Scientist: The surface this minibinder covers on bacterial glutaredoxin is a helix with exposed hydrophobic side chains, beside a patch of beta sheet.

The target sequence is MQVLSYGTSWCAQTQLLRRLLDRLGVPYRYVDLETHPEVHPTLRFLTGGRLSHPVVYVGGEVLVEPTPAELERALWRRGYLWW

The starting binder is SMRKEFFKKLKELFEKLKKEGLSEKDVKEVINLMKELFEIIVTQFPLKIAEIMTDQLIVLGDFAKAKYSPKVAEDIVDLLNEMQKTIDKLKAMQ

A model of the two together, with the target as the first chain:
Amino acid sequence: MQVLSYGTSWCAQTQLLRRLLDRLGVPYRYVDLETHPEVHPTLRFLTGGRLSHPVVYVGGEVLVEPTPAELERALWRRGYLWW
Amino acid sequence: SMRKEFFKKLKELFEKLKKEGLSEKDVKEVINLMKELFEIIVTQFPLKIAEIMTDQLIVLGDFAKAKYSPKVAEDIVDLLNEMQKTIDKLKAMQ
């Protein structure tokens, strides 16, 4: 399953996490929450009721408002980084 | 409406996934709900939207499989693979 990045274009934290994924060479799909309201119910379910963002789905793990370090650790833990 | 039917089924799926100690009957209902949702997704939405919505359904299945026995998890994995293959095939036809 490819990494999914949920957020908005105006959220600096969202774009910071996307730049980290780009730097690490990890393929991902970005889902903009303003242009894709159809994903809101699923995101609320995954986060426990709030439409929180940024959210990153990493191979079975849901990261809510992760720091860059937390995202990188999850990528390592889930096998997206090999070393 | 079609949109109302979709969200009703999606809400039912969420309620099943919230339960602890799911029975074999509950698991079969989860699989059937996902199949019904996927049918609506691929028949009622433009392909670009259907791809995004299918990703969400795959995330829900992937999230849920850790809660079940290995045999049940295999059935969920098979369904997720079939949904992805269907989307990939539809994309190739464009």

Colleague: All structures and outcomes here are computed rather than measured, with binding changes reflecting how a prediction rates each variant's interface. Edits are always to the binder, and each variant builds on the running best.

Scientist: Take E51G, I58Y and F63V. E51 forms a salt bridge with target R29, I58 touches target M1, and F63 covers target F45 and L46. Do these edits make the binder less effective?

Colleague: Yes, it is predicted to be less effective. The pose shifts, G51 loses the bridge, Y58 keeps target M1, and V63 retains only target F45. Lost charge pairing and hydrophobic coverage may both contribute.

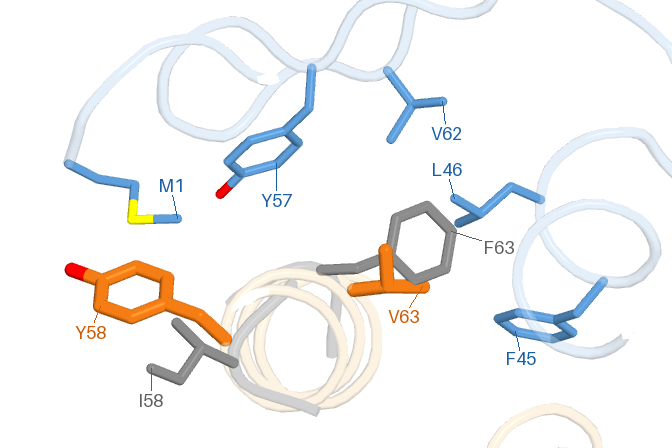
F63V and I58Y near target M1, F45 and L46, with old side chains gray, new ones orange and target residues blue. Only one of the repeated predictions is pictured each time, with dashes for its possible hydrogen bonds; the text counts only contacts that most of the models share.

Scientist: Binder Q56 hydrogen-bonds to target Y6 and touches its V39 and T42, while V59 meets target L46 and Y57. Can you tell me whether Q56D with V59T damages the interface?

Colleague: Yes, predicted binding suffers greatly, and no reliable arrangement emerges. Placing a charge and a hydroxyl against largely nonpolar surface is probably costly, since both must shed water.

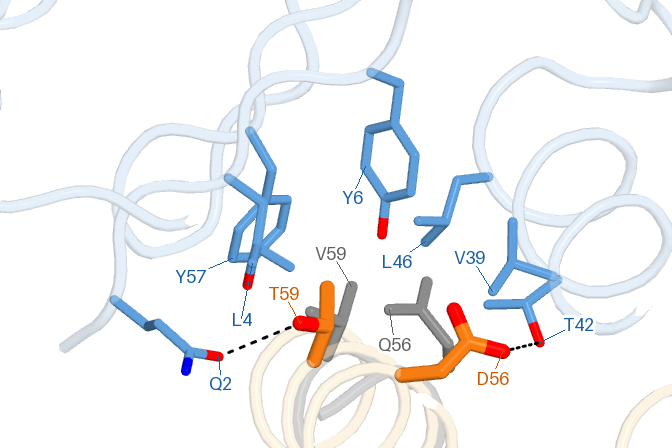
Q56D and V59T near target Y6, T42, L46 and Y57.

Scientist: Binder D55 touches target M1 and pairs with its R29; A66 has no lasting contact. Would the D55E, A66Q variant bind less well than the running best?

Colleague: No, it is predicted to bind better, so both edits stay. E55 keeps the salt bridge and lies against target L4 and R29, while Q66 reaches target G60. Extra reach at either position could explain the gain.

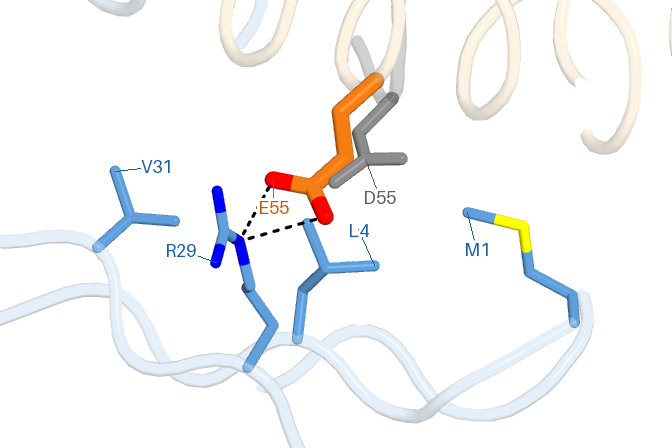
D55E near target M1, L4 and R29.

Scientist: Binder F14 covers target P41, T42 and F45, and V59 now meets target M1, L4 and Y57. Do F14A and V59T make it less effective?

Colleague: Yes, far less in the prediction. A14 retains only target F45, while T59 keeps its neighbors and adds target L46. Losing the ring and making position 59 polar probably weaken hydrophobic packing.

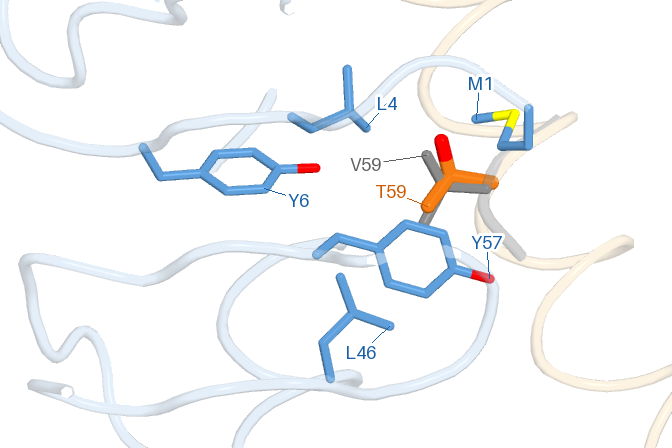
V59T near target L4, L46 and Y57.

Scientist: What about F14M with F63K? F14 covers that same patch; F63 touches target F45 and L46, and its backbone hydrogen-bonds to target Y57. Is the interface damaged?

Colleague: Yes, modelled binding suffers badly, with no convincing placement. Trading both rings for flexible chains, one charged, may leave target F45 poorly covered.

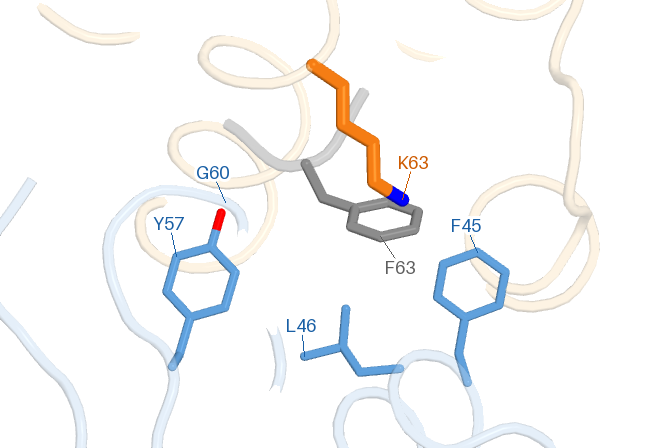
F63K laid onto the earlier pose, near target F45, L46 and Y57.

Scientist: Binder P46 sits in a loop without steady target contact, and I52 in helix 3 touches target H36 and E38. Would P46S with I52V bind less well?

Colleague: No, it is expected to bind far better and becomes the running best. S46 still makes no steady contact, and V52 keeps target E38. Helix 2 takes over contacts from F14 and L17 of helix 1: V30 meets target F45, and L33 meets target P41 and F45. The edited residues' own contacts don't explain the gain; perhaps a freer loop or smaller side chain lets the helices settle differently.

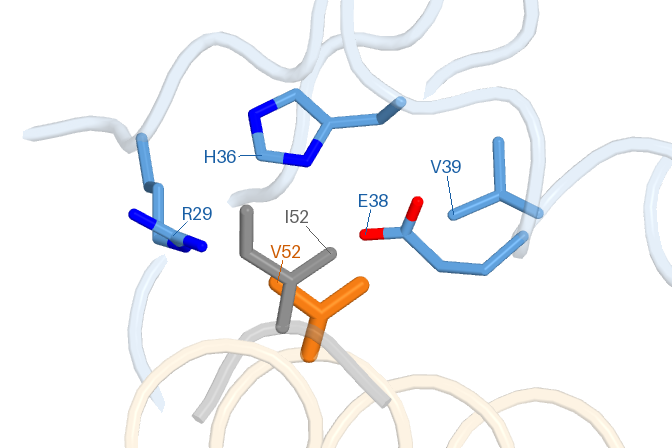
I52V near target H36, E38 and V39.

Scientist: Binder L37 grazes target T42, V59 touches target Y57, and D62 hydrogen-bonds to that tyrosine and meets target G60. Do L37F, V59I and D62V make binding less effective?

Colleague: Yes, the prediction is much poorer and leaves the pose uncertain. Valine cannot make aspartate's hydrogen bond, and the two larger residues may crowd the fit.

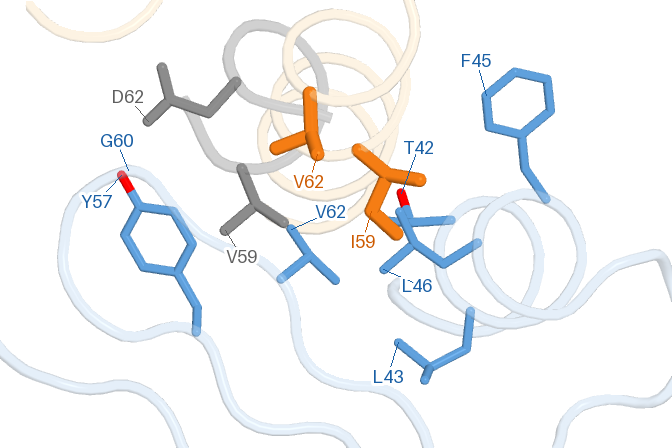
V59I and D62V laid onto the earlier pose, near target L46, Y57 and G60.

Scientist: Binder E36 rests on target P41 and pairs with its R44. Q56 now touches target V39 and hydrogen-bonds to its T42. Do E36Q and Q56A harm the interface?

Colleague: Yes, computed binding falls sharply, without a dependable pose. The edits remove a charge partner and a hydrogen-bonding group together, so either loss could matter.

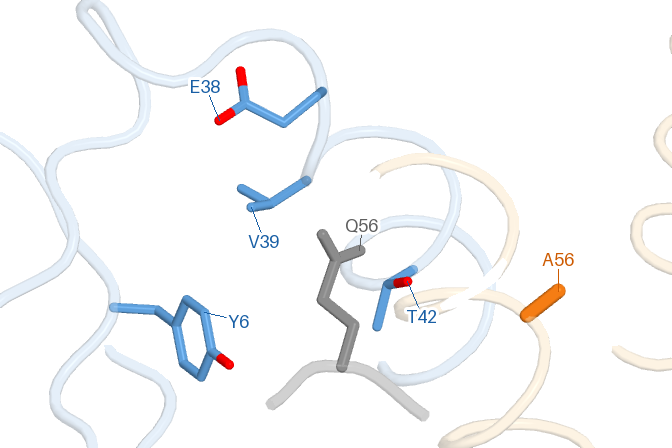
Q56A laid onto the earlier pose, near target V39 and T42.

Scientist: Suppose Q56A comes instead with I49V, where the isoleucine touches target E38. Would that variant bind less well than the running best?

Colleague: Yes, less well by prediction, though the drop is milder. V49 keeps target E38, and A56 touches target V39 and T42 without the hydrogen bond. The pose shifts, bringing binder F14 back and pulling L33 away, which may account for the loss.

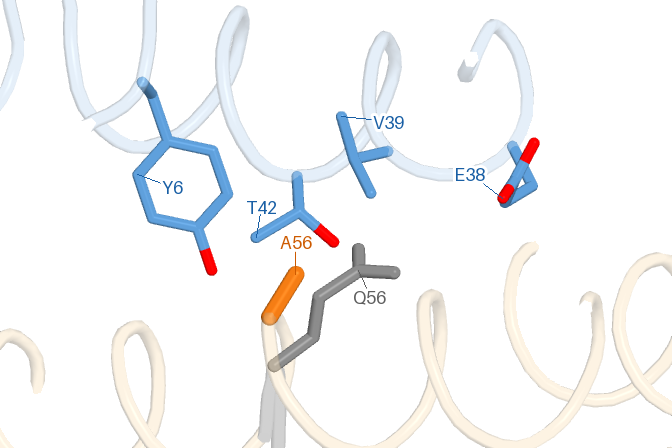
Q56A near target Y6, V39 and T42.

Scientist: Binder Q56 and L60 both touch target T42, and L60 also meets target F45. Do Q56F and L60P leave the binder less effective?

Colleague: Yes, far less as modelled, and its placement is unresolved. Proline probably disrupts helix 3, and phenylalanine may be too bulky at 56.

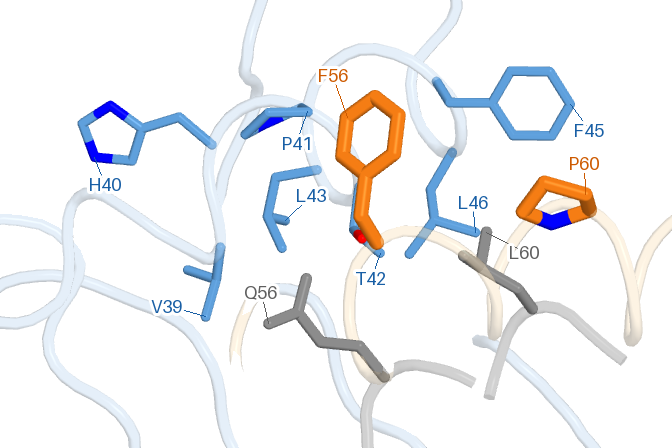
Q56F and L60P laid onto the earlier pose, near target T42 and F45.

Scientist: Binder L33 covers target P41 and F45, E55 pairs with target R29, and D62 bonds to target Y57. Can you say whether L33F, E55K and D62Q damage the interface?

Colleague: Yes, predicted binding suffers heavily, with no trustworthy pose. Lysine would face a like charge in target R29, a plausible cause, though the other edits may contribute.

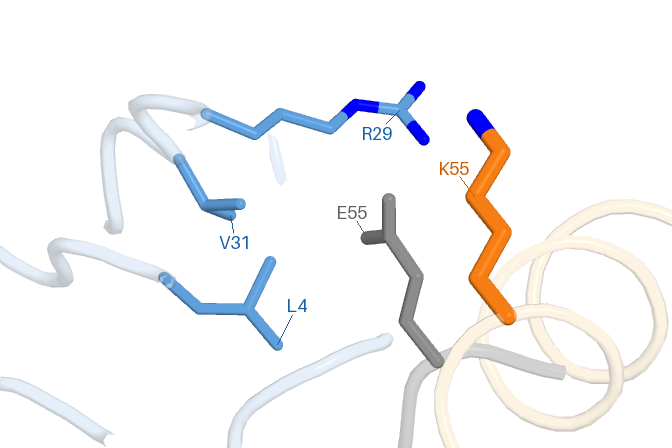
E55K near target L4, R29 and V31.

Scientist: Consider E36W, V52Y and Q56L, replacing partners of target R44, E38 and T42 respectively. Would this bind less well?

Colleague: Yes, it is expected to bind much less well, and no clear complex emerges. Tryptophan cannot keep the salt bridge, and two large rings may obstruct the approach.

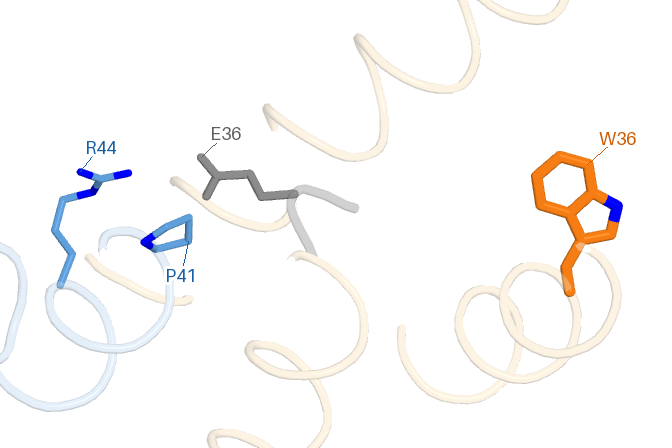
E36W laid onto the earlier pose, near target P41 and R44.

Scientist: Binder V52 touches target E38, I58 target M1, and L60 target T42 and F45. Do V52I, I58V and L60W make it less effective?

Colleague: Yes, much less in the prediction, with the pose in doubt. Earlier designs accommodate isoleucine at 52, so crowding by tryptophan is my main suspect, although nothing isolates it.

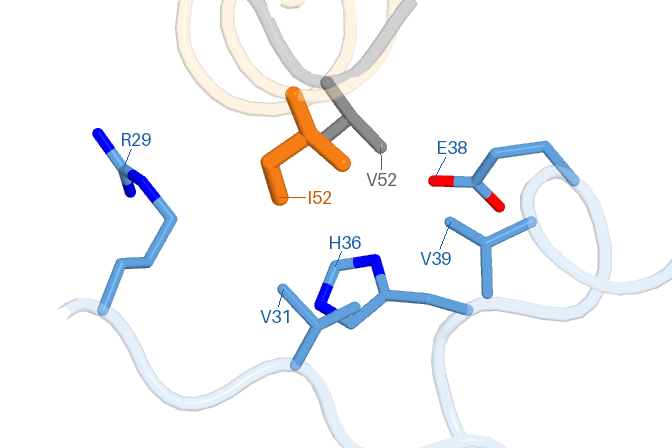
V52I near target H36, E38 and V39.

Scientist: E36Q with Q56M again changes the partners of target R44 and T42. Does that hurt the interface?

Colleague: Yes, modelled binding drops steeply, and no pose is convincing. Every variant replacing E36 fares this way, suggesting that its charge matters, but each also changes position 56.

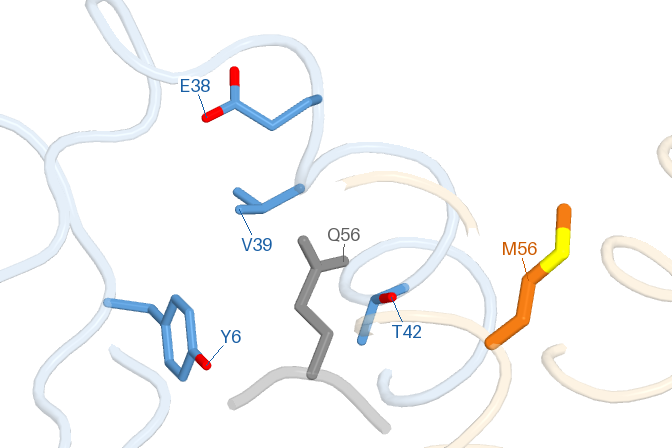
Q56M laid onto the earlier pose, near target V39 and T42.

Scientist: Binder L37 brushes target T42, E55 meets target L4 and R29, and F63 covers target F45, L46 and V62. Would L37I, E55H and F63G weaken binding?

Colleague: Yes, predicted binding is far weaker. I37 has no steady contact, H55 keeps only target L4, and G63 scarcely reaches the surface. Binder E51 picks up a bridge to target R29, apparently too little to offset the missing ring and E55's bridge.

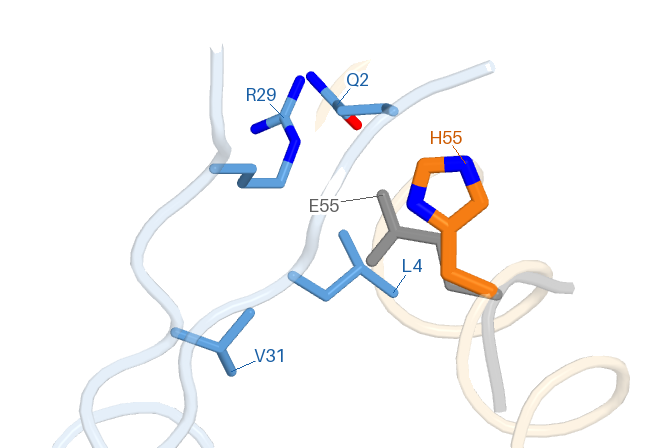
E55H near target L4, R29 and V31.

Scientist: Binder E29 grazes target F45, K48 grazes target H36, and Q56 touches target V39 and bonds to its T42. Do E29A, K48E and Q56A make the binder less effective?

Colleague: No, it is predicted to be more effective, and all three carry forward. A29 rests against target F45, E48 has no steady contact, A56 touches target T42, and V59 regains target L46. Alanine may suit the aromatic ring better than glutamate does. Q56A also appears in poorer variants, so it earns no separate credit, but glutamine's hydrogen bond seems dispensable here.

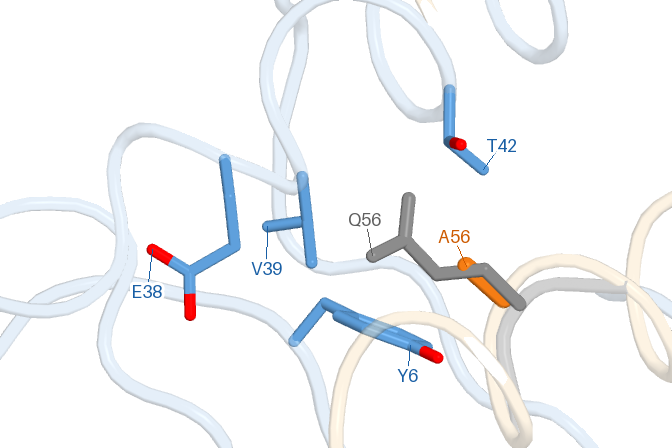
Q56A near target Y6, V39 and T42.

Scientist: Binder V30 and L60 both contact target F45, and L60 also meets target T42. Do V30L and L60Q damage the interface?

Colleague: Yes, computed binding suffers severely, leaving no reliable pose. A polar amide probably suits this hydrophobic patch poorly, and the larger leucine may crowd it.

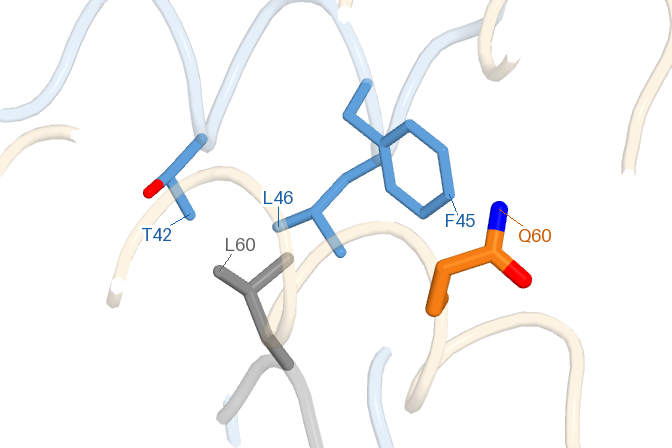
L60Q laid onto the earlier pose, near target T42, F45 and L46.

Scientist: Binder L37 only skims target P41 and T42, while I49 touches target E38. Would L37M with I49Q bind less well than the running best?

Colleague: Yes, far less well as predicted. M37 reaches target E38 and P41, and Q49 hydrogen-bonds to target E38. However, the pose shifts, returning F14 to the interface and removing L33 from target P41 and F45. The new contacts seem not to repay the disturbed helix 2 packing.

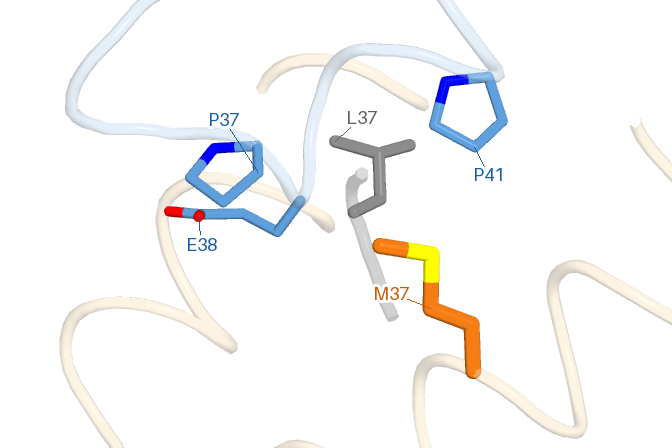
L37M near target P37, E38 and P41, with the old binder laid onto the new pose.

Scientist: Binder L33 lies on target P41 and F45, and V59 on target L46 and Y57. Do L33Q and V59Y make binding less effective?

Colleague: Yes, the prediction is far worse, with no settled placement. Glutamine likely weakens a hydrophobic contact, while tyrosine may not fit valine's space.

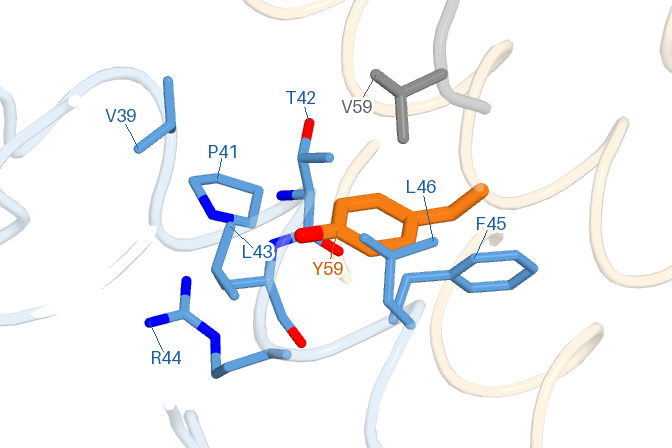
V59Y laid onto the earlier pose, near target T42, F45 and L46.

Scientist: Which design is best overall?

Colleague: The one carrying E29A, P46S, K48E, I52V, D55E, Q56A and A66Q. Its interface is confidently modelled, and its predicted binding is far better than the starting binder's.

Its sequence is SMRKEFFKKLKELFEKLKKEGLSEKDVKAVINLMKELFEIIVTQFSLEIAEVMTEALIVLGDFAKQKYSPKVAEDIVDLLNEMQKTIDKLKAMQ

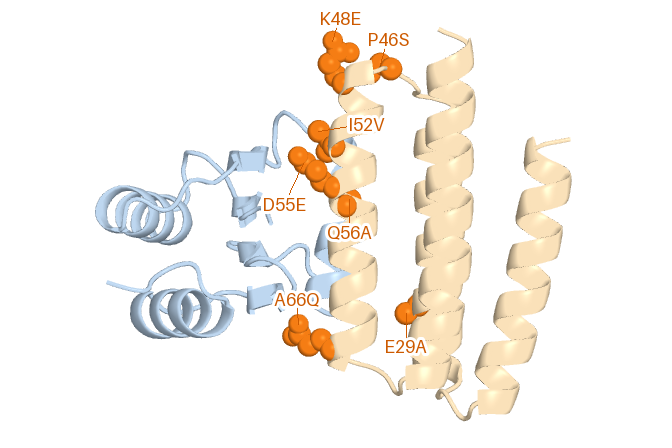
The final complex, with the target pale blue, the binder pale orange and side chains that differ from the start as orange spheres.

Scientist: What does this target want from a binder?

Colleague: The predictions favor hydrophobic cover over target P41, T42, F45 and L46. The binder supplies it through small A29 and A56, aliphatic V30, L33, V59 and L60, and aromatic F63, while I40, I49, V52 and M53 surround target E38.

Around that center, they favor matched polar groups: binder E36 and E55 pair with target R44 and R29, D62 hydrogen-bonds to target Y57, and Q66 to the backbone of target V62.

They disfavor losing those acids or the ring at 63, placing polar or bulky residues at 33, 59 or 60, and putting large hydrophobic residues at 56 or proline within helix 3. Because the edits come in groups, each preference remains an inference.